# A nanobody on the helical surface of an ArsR-type domain

The surface covered by the binder lay mainly on the helices of the target, an HTH arsR-type domain-containing protein. Nonpolar side chains from the first and last helices formed its centre, bordered by charged residues and a short strand. The binder, a nanobody, met the helices with its CDR3 loop, the strand with CDR1 and the amino terminus with CDR2.

Target sequence: MDQVEIFKALSNKTRLQILNWLKDPDLNFPEQKQHANFDHGVCVGQIQVKAGLTQSTVSEYLSTLQRAGLVKSTRVGQWTYYQRNEEAFDALSKIIQTDI

Starting nanobody: QVQLQESGGGLVQAGGSLRLSCAASGRTDDIKNIGWFRQAPGKEREFVATVRWSGGSTVYADFVKGRFTLSRDNAKNMVYLQMNSLKPEDTAVYYCGAGVLPILSSREELYHYWGQGTQVTVSS

Folding the sequences together gives this model.
Amino acid sequence: MDQVEIFKALSNKTRLQILNWLKDPDLNFPEQKQHANFDHGVCVGQIQVKAGLTQSTVSEYLSTLQRAGLVKSTRVGQWTYYQRNEEAFDALSKIIQTDI
Amino acid sequence: QVQLQESGGGLVQAGGSLRLSCAASGRTDDIKNIGWFRQAPGKEREFVATVRWSGGSTVYADFVKGRFTLSRDNAKNMVYLQMNSLKPEDTAVYYCGAGVLPILSSREELYHYWGQGTQVTVSS
Repeated sequence: MDQVEIFKALSNKTRLQILNWLKDPDLNFPEQKQHANFDHGVCVGQIQVKAGLTQSTVSEYLSTLQRAGLVKSTRVGQWTYYQRNEEAFDALSKIIQTDI
Repeated sequence: QVQLQESGGGLVQAGGSLRLSCAASGRTDDIKNIGWFRQAPGKEREFVATVRWSGGSTVYADFVKGRFTLSRDNAKNMVYLQMNSLKPEDTAVYYCGAGVLPILSSREELYHYWGQGTQVTVSS
């Protein structure tokens, strides 16, 4: 039952697409004005624009991914950045191999 | 990164009690669970208990149920293992580990961050 939250978070086409974009931010997003590199991830505004979502929907999707441990957020000043949590995916691969 | 530090180990007579502490620092928002494991000389590391960071759900290994209790203090980023009715076979180095998925697991490979350990010795 614990793992259901993770699979529910993954069970959405757009949330999967966000995760794919976050694998390689330099390839998928333009240079960020407020923080030129992606060391802390991609700002919410850029994710919103690329996904074509309302602010409330992108915030909900990122929150869903974060509760499942699949992304990490970092706040720098007024801006929030998201990056893929590679440690979570390493653990998830082990769960898939042995528990599913 | 997440850093973990155990404390509270020591020497105690059989039947006694100890309270172990696990202090978390760094990117503690990334932690989804904290587990306790132990390793006696010549043995593999074994699961003791784990607690969900959010909500406080717990799982205990069969051999420690009823004697050990996990608790957390989120404000201090602390997890405690209260160990009562200690037996000589509880002698081991106790480690806390942190996992980043919201899953209560007895599998040590699902914990990515580890403390240095604290020695517990239970004399006859």

Residues are numbered sequentially along each chain, not by an antibody convention. All structures and binding effects described here, however plausible, were computed rather than measured. Each mutant carried one replacement in the binder and was compared with the parent sequence, meaning the best design up to that point.

## The helices and the adjoining strand

The replacement V100I lengthened a CDR3 valine that rested against the target's Glu87 and Ala88. The mutant was predicted to bind less avidly than the parent sequence. Isoleucine kept both neighbours, but the binder's Ile103 lost the target's Ile95, and its Leu110 lost Ala91 and Lys94. The extra carbon may have shifted the loop enough to loosen packing further along.

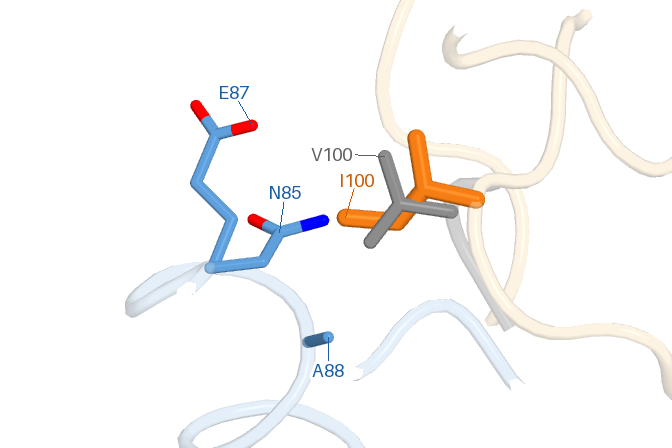
V100I beside the target's Asn85, Glu87 and Ala88, with the old side chain in gray, the new one in orange and target residues in blue. Only one of the repeated predictions is pictured each time, with dashes for its possible hydrogen bonds; the text counts only contacts that most of the models share.

In CDR1, R27T exchanged an arginine that hydrogen-bonded to the target's Thr74 and the backbone of Ser73, while lying near the like charge of Lys72. The modelled hold on the target became far looser. The mutant could not be placed reliably, so its contacts were unknown. Threonine was probably too short to reach the strand, a loss that outweighed any relief from charge repulsion.

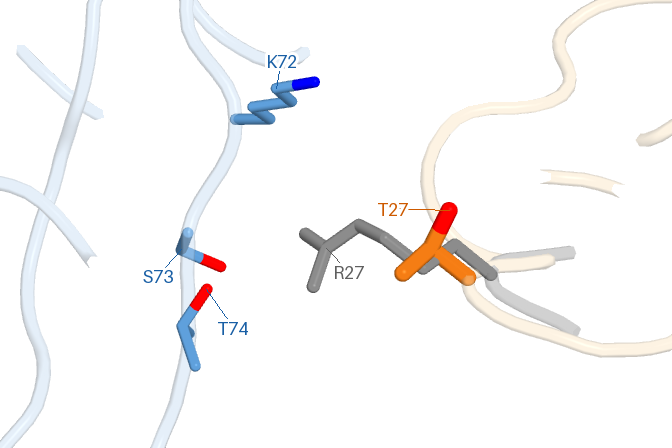
R27T with the target's Lys72, Ser73 and Thr74.

I103L moved the branch point of a CDR3 side chain that lay against the target's Asp2, Gln3, Ile6 and Ile95. The predictions suggested that this left affinity lower. No dependable arrangement of the complex emerged. Since leucine and isoleucine are equal in size and similarly nonpolar, shape was the likely difference. Val100, Arg27 and Ile103 all stayed in the parent sequence.

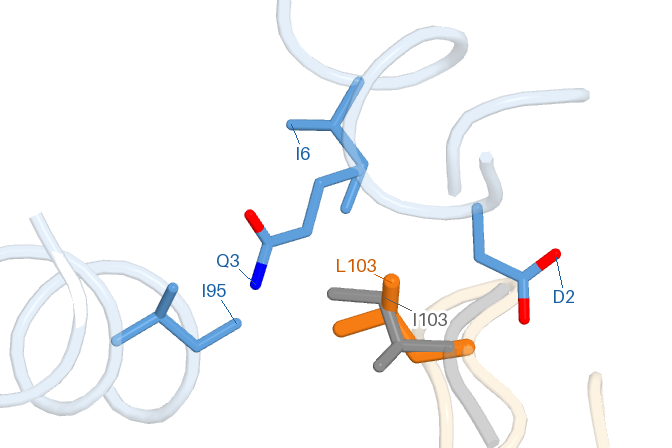
I103L among the target's Asp2, Gln3, Ile6 and Ile95.

## CDR2 and the target's amino terminus

R52H replaced the CDR2 arginine that formed a salt bridge with the target's Asp2. Predicted recognition of the target improved over the parent sequence, and the replacement was carried forward. Histidine only grazed Asp2, so new contacts did not explain the gain. A salt bridge must repay the cost of stripping water from its charges and restraining a flexible side chain, and this one may not have done so.

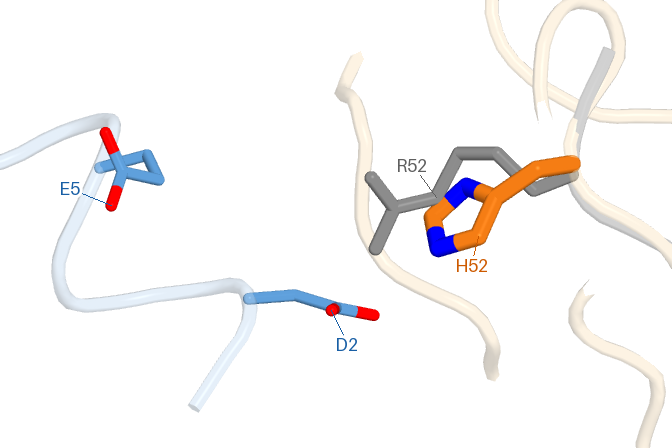
R52H near the target's Asp2 and Glu5.

H52S then substituted a small hydroxyl-bearing residue for that histidine, with its marginal approach to the target's Asp2. Computed binding was essentially flat against the parent sequence, which kept His52. Serine touched the target's Met1, while the binder's His112 lost contact with Ala91. The result suggested that the earlier gain owed more to removing arginine than to installing a ring.

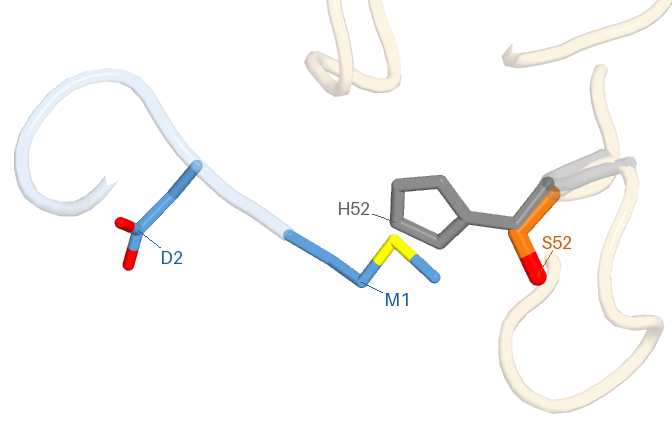
H52S with the target's Met1 and Asp2.

## CDR3 across the first and last helices

V100A trimmed the binder's valine that lay on the target's Glu87 and Ala88. This mutant was expected to bind far less avidly than the parent sequence, and its position on the target was uncertain. Alanine presumably left too little surface to seat this part of the loop. Taken with the isoleucine mutant, it pointed to a narrow tolerance for size at position 100.

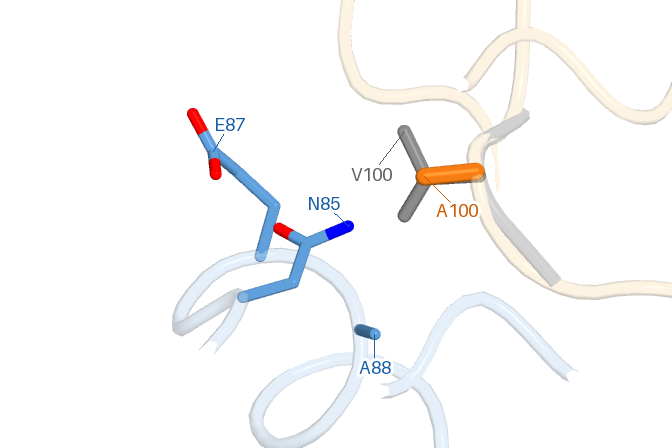
V100A, laid onto the earlier design's pose, with the target's Asn85, Glu87 and Ala88.

R107N put a shorter, neutral residue where the binder's arginine hydrogen-bonded to the target's Thr98 and formed a salt bridge with Asp99. The predicted effect was a looser hold. Asparagine made no lasting contact with the target, probably lacking both the reach and the charge to engage the end of the helix. Unlike the arginine at position 52, Arg107 appeared to earn its place, and it was retained.

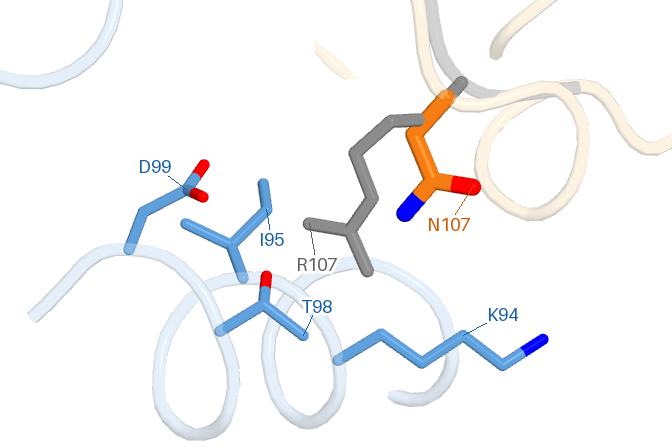
R107N with the target's Lys94, Ile95, Thr98 and Asp99.

I103L was tried again, now alongside His52, in a parent sequence whose Ile103 touched the target's Asp2, Gln3 and Ile6. Once more it seemed to leave computed affinity lower. Leucine kept Asp2 and Gln3 but traded Ile6 for Ile95, and the binder's Lys32 in CDR1 lost a hydrogen bond to the backbone of the target's Gln66. The different branching may have drawn the side chain away from Ile6 and slightly altered how the whole binder sat.

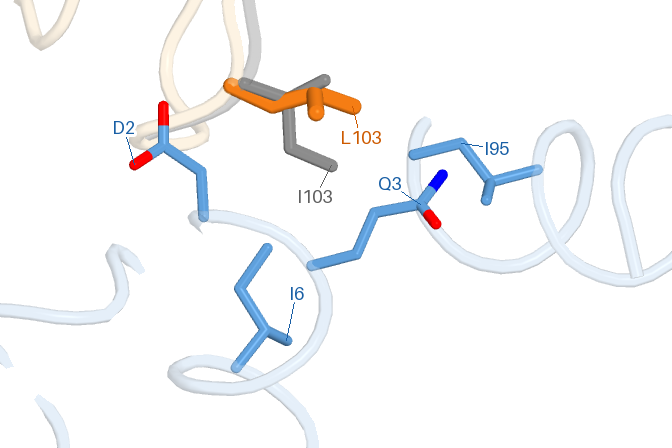
I103L in the His52 design, with the target's Asp2, Gln3, Ile6 and Ile95.

L110F introduced an aromatic ring in place of the binder's leucine that nestled against the target's Ala91, Lys94 and Ile95. Modelled recognition was much poorer than in the parent sequence, which kept Leu110. No trustworthy binding geometry was found. Those target residues lie on one face of a helix, and a broad, rigid ring probably could not settle between them as leucine had.

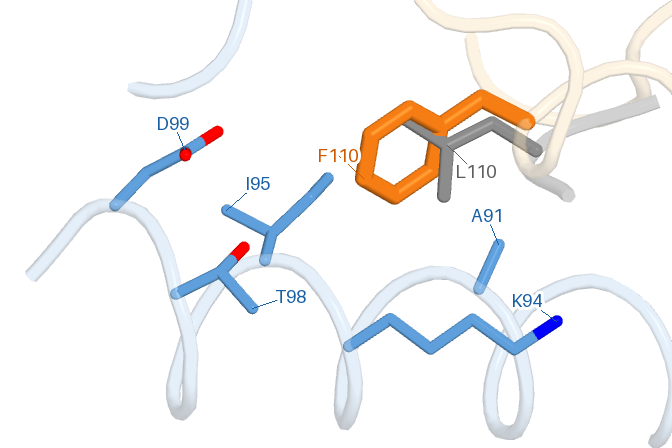
L110F with the target's Ala91, Lys94, Ile95, Thr98 and Asp99.

## The polar flank and the nonpolar centre

H112Y changed a CDR3 histidine that lay against the target's Glu87 and Ala91 and hydrogen-bonded to Asp90 and the backbone of Glu87. Predicted binding went up, and the mutant became the parent sequence. Tyrosine packed along Glu87, Asp90 and Ala91 and formed hydrogen bonds with Asp90, Lys94 and the backbone of Ala91, although the binder's Glu109 no longer packed against Lys94. A ring tipped with a hydroxyl, which can both donate and accept hydrogen bonds, seemed well matched to this partly nonpolar, partly charged flank.

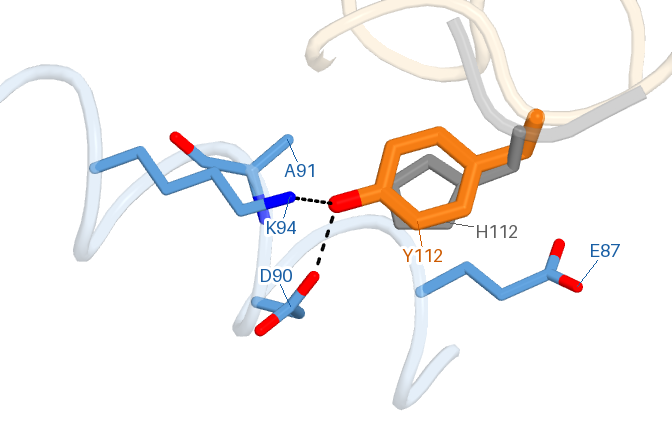
H112Y with the target's Glu87, Asp90, Ala91 and Lys94.

I103F enlarged the binder's isoleucine that met the target's Asp2, Gln3 and Ile6. The mutant was predicted to bind much less avidly than the parent sequence and was set aside. Phenylalanine touched Asp2, Ile6 and Ile95 but gave up Gln3, an exchange too modest to explain so large a drop. Together with the leucine mutants, it suggested that the site favoured the compact, beta-branched shape of isoleucine over nonpolar bulk alone.

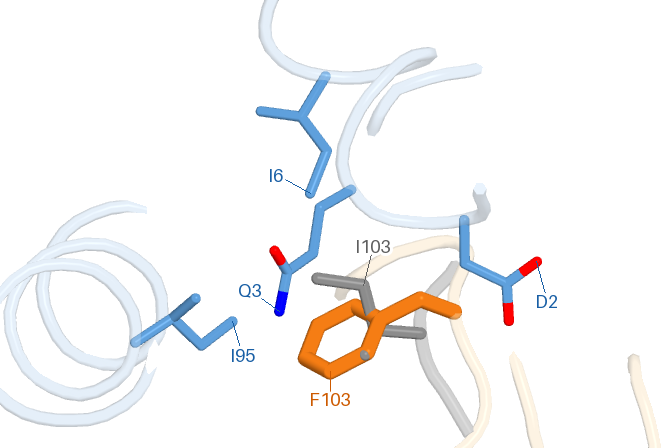
I103F among the target's Asp2, Gln3, Ile6 and Ile95.

E109D shortened an acidic CDR3 residue whose backbone hydrogen-bonded to the target's Lys94. In the model the binder's hold became tighter, and Asp109 joined the parent sequence. The same backbone bond remained and nothing new appeared, so the contacts left the gain unexplained. Aspartate may have steadied the loop's conformation or placed its charge more favourably.

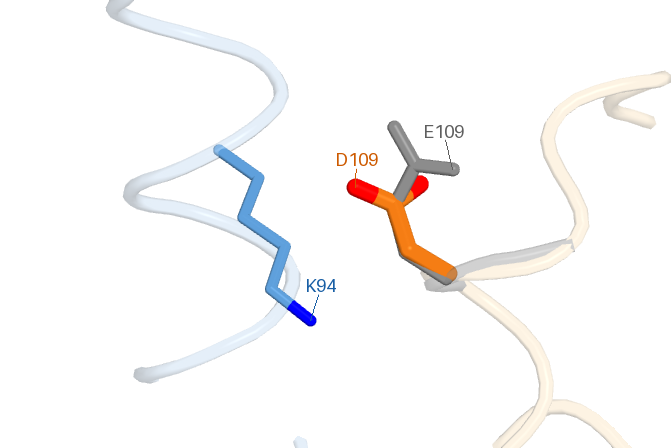
E109D beside the target's Lys94.

Y112F removed only the hydroxyl from the binder's tyrosine, which packed along the target's Glu87, Asp90 and Ala91 and hydrogen-bonded to Asp90, Lys94 and the Ala91 backbone. This appeared to leave predicted affinity lower. Phenylalanine still lay on Glu87 and Ala91, but it lost Asp90 and made no hydrogen bonds. The comparison isolated the hydroxyl as a likely source of tyrosine's advantage.

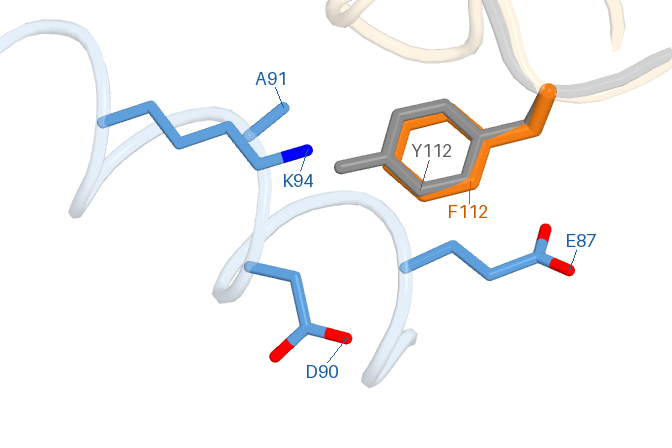
Y112F with the target's Glu87, Asp90, Ala91 and Lys94.

Y112L replaced the same tyrosine, which spanned the target's helix from Glu87 to Lys94, with an aliphatic residue. Computed recognition was poorer than in the parent sequence. Leucine reached only Glu87, while the binder's Leu110 lost its packing against Lys94 and Tyr113 its packing against Glu87. Beyond lacking a polar tip, leucine may have failed to support the neighbouring side chains, and Tyr112 stayed.

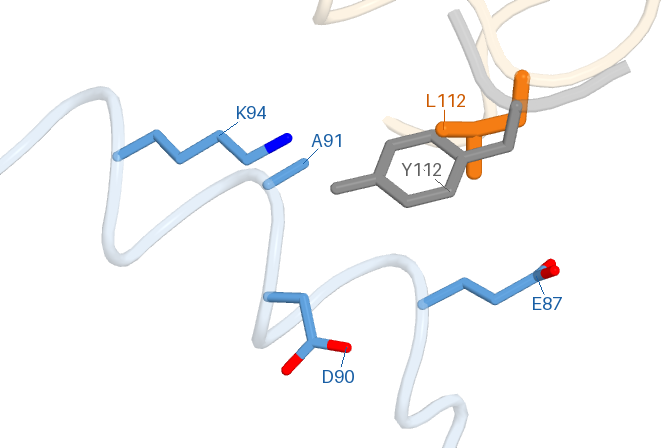
Y112L with the target's Glu87, Asp90, Ala91 and Lys94.

## The periphery and the turns of CDR3

H52N placed an amide at the CDR2 position where histidine by then made no persistent contact with the target. Predicted binding was about level with the parent sequence, so His52 remained. Asparagine was equally disengaged. Histidine, serine and asparagine thus behaved alike, as would be expected of a position that added little directly to the interface.

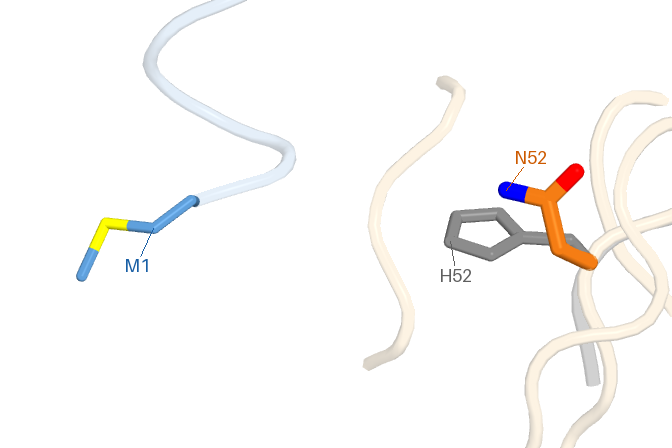
H52N near the target's Met1.

Y112W set a larger ring system where the binder's tyrosine packed on the target's Glu87, Asp90 and Ala91 and hydrogen-bonded to Asp90, Lys94 and the Ala91 backbone. The mutant was expected to bind far less avidly than the parent sequence. Tryptophan preserved the packing partners but none of the hydrogen bonds. The binder's Tyr113 also lost its packing against Glu87, and Lys32 its bond to the target's Gln66 backbone. The indole probably disturbed the binder's seating while offering no substitute for the hydroxyl.

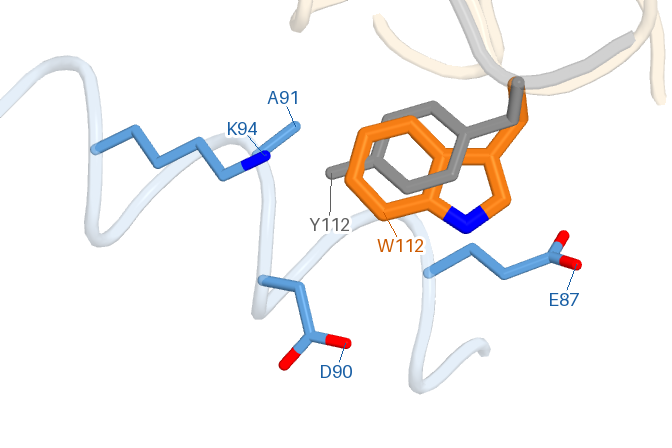
Y112W with the target's Glu87, Asp90, Ala91 and Lys94.

D109S removed the charge from the binder's aspartate, whose backbone hydrogen-bonded to the target's Lys94. The modelled hold was looser, and Asp109 was kept. Serine preserved that bond, so again the contacts gave no explanation. Since aspartate outperformed both the longer glutamate and the neutral serine, shortness and negative charge may have mattered together, perhaps through loop shape or attraction to Lys94.

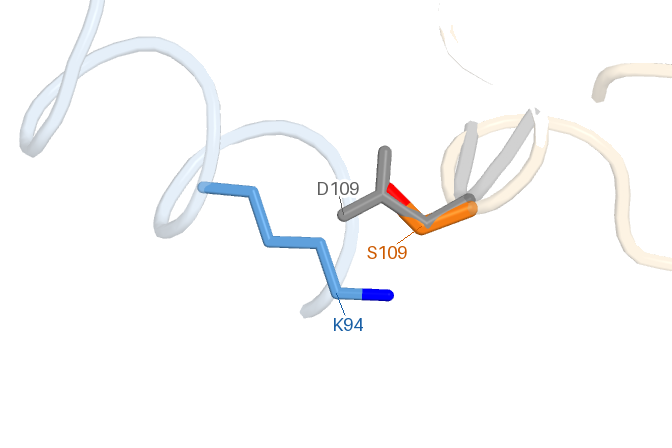
D109S beside the target's Lys94.

P102T replaced a CDR3 proline that sat against the target's Ile6 and Ala68. By the predictions, this left affinity far lower. Threonine kept Ala68 and even gained a backbone-to-backbone hydrogen bond with it, but lost Ile6. The new bond apparently could not make up for that nonpolar contact and for the rigidity that proline lends a loop.

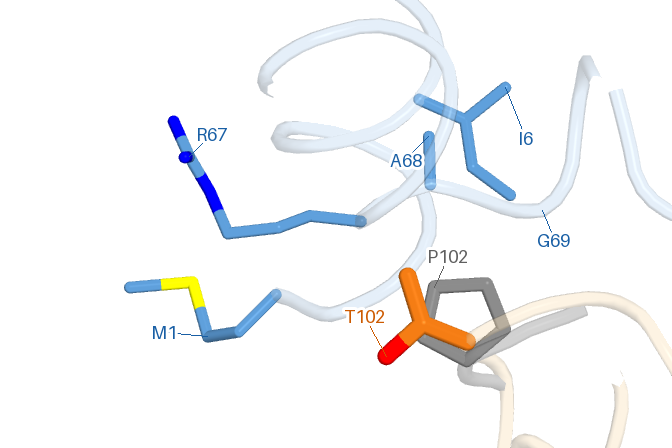
P102T with the target's Met1, Ile6, Arg67, Ala68 and Gly69.

## The assembled interface

The best design carried R52H, H112Y and E109D. It was predicted to bind far better than the starting nanobody, and its interface was modelled with confidence.

Final nanobody: QVQLQESGGGLVQAGGSLRLSCAASGRTDDIKNIGWFRQAPGKEREFVATVHWSGGSTVYADFVKGRFTLSRDNAKNMVYLQMNSLKPEDTAVYYCGAGVLPILSSREDLYYYWGQGTQVTVSS

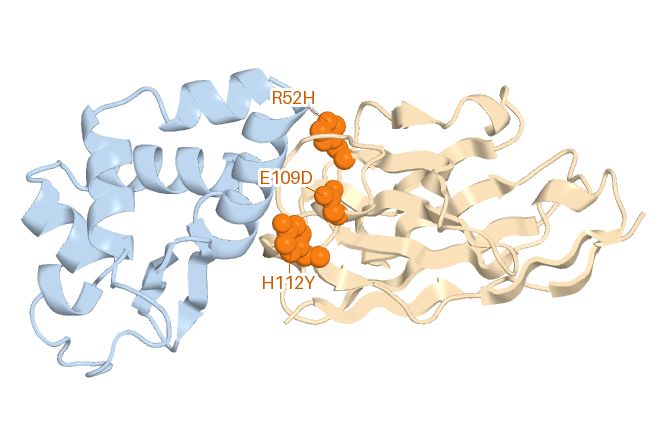
The final complex, with the target in pale blue, the binder in pale orange and the side chains that differ from the start as orange spheres.

The predictions favoured a closely fitted nonpolar centre in CDR3, where the binder's Val100, Pro102, Ile103 and Leu110, together with the untested Leu101, covered the target's Ile6, Ala68, Ala88, Ala91, Leu92 and Ile95. Around it they favoured polar groups with the right reach: Arg27 for the strand at Ser73 and Thr74, Arg107 for Thr98 and Asp99, and a hydroxyl-tipped ring at position 112 for Asp90 and Lys94. Position 109 did best with a short acidic side chain, and position 52 with histidine, serine or asparagine rather than arginine.

They disfavoured aromatic bulk at positions 103 and 110, leucine at 103, a larger or smaller residue at 100, giving up the proline at 102, shortening the arginines at 27 and 107, and losing the hydroxyl at 112. On this surface, fit appeared to count for more than side-chain size or the mere presence of another salt bridge or hydrogen bond.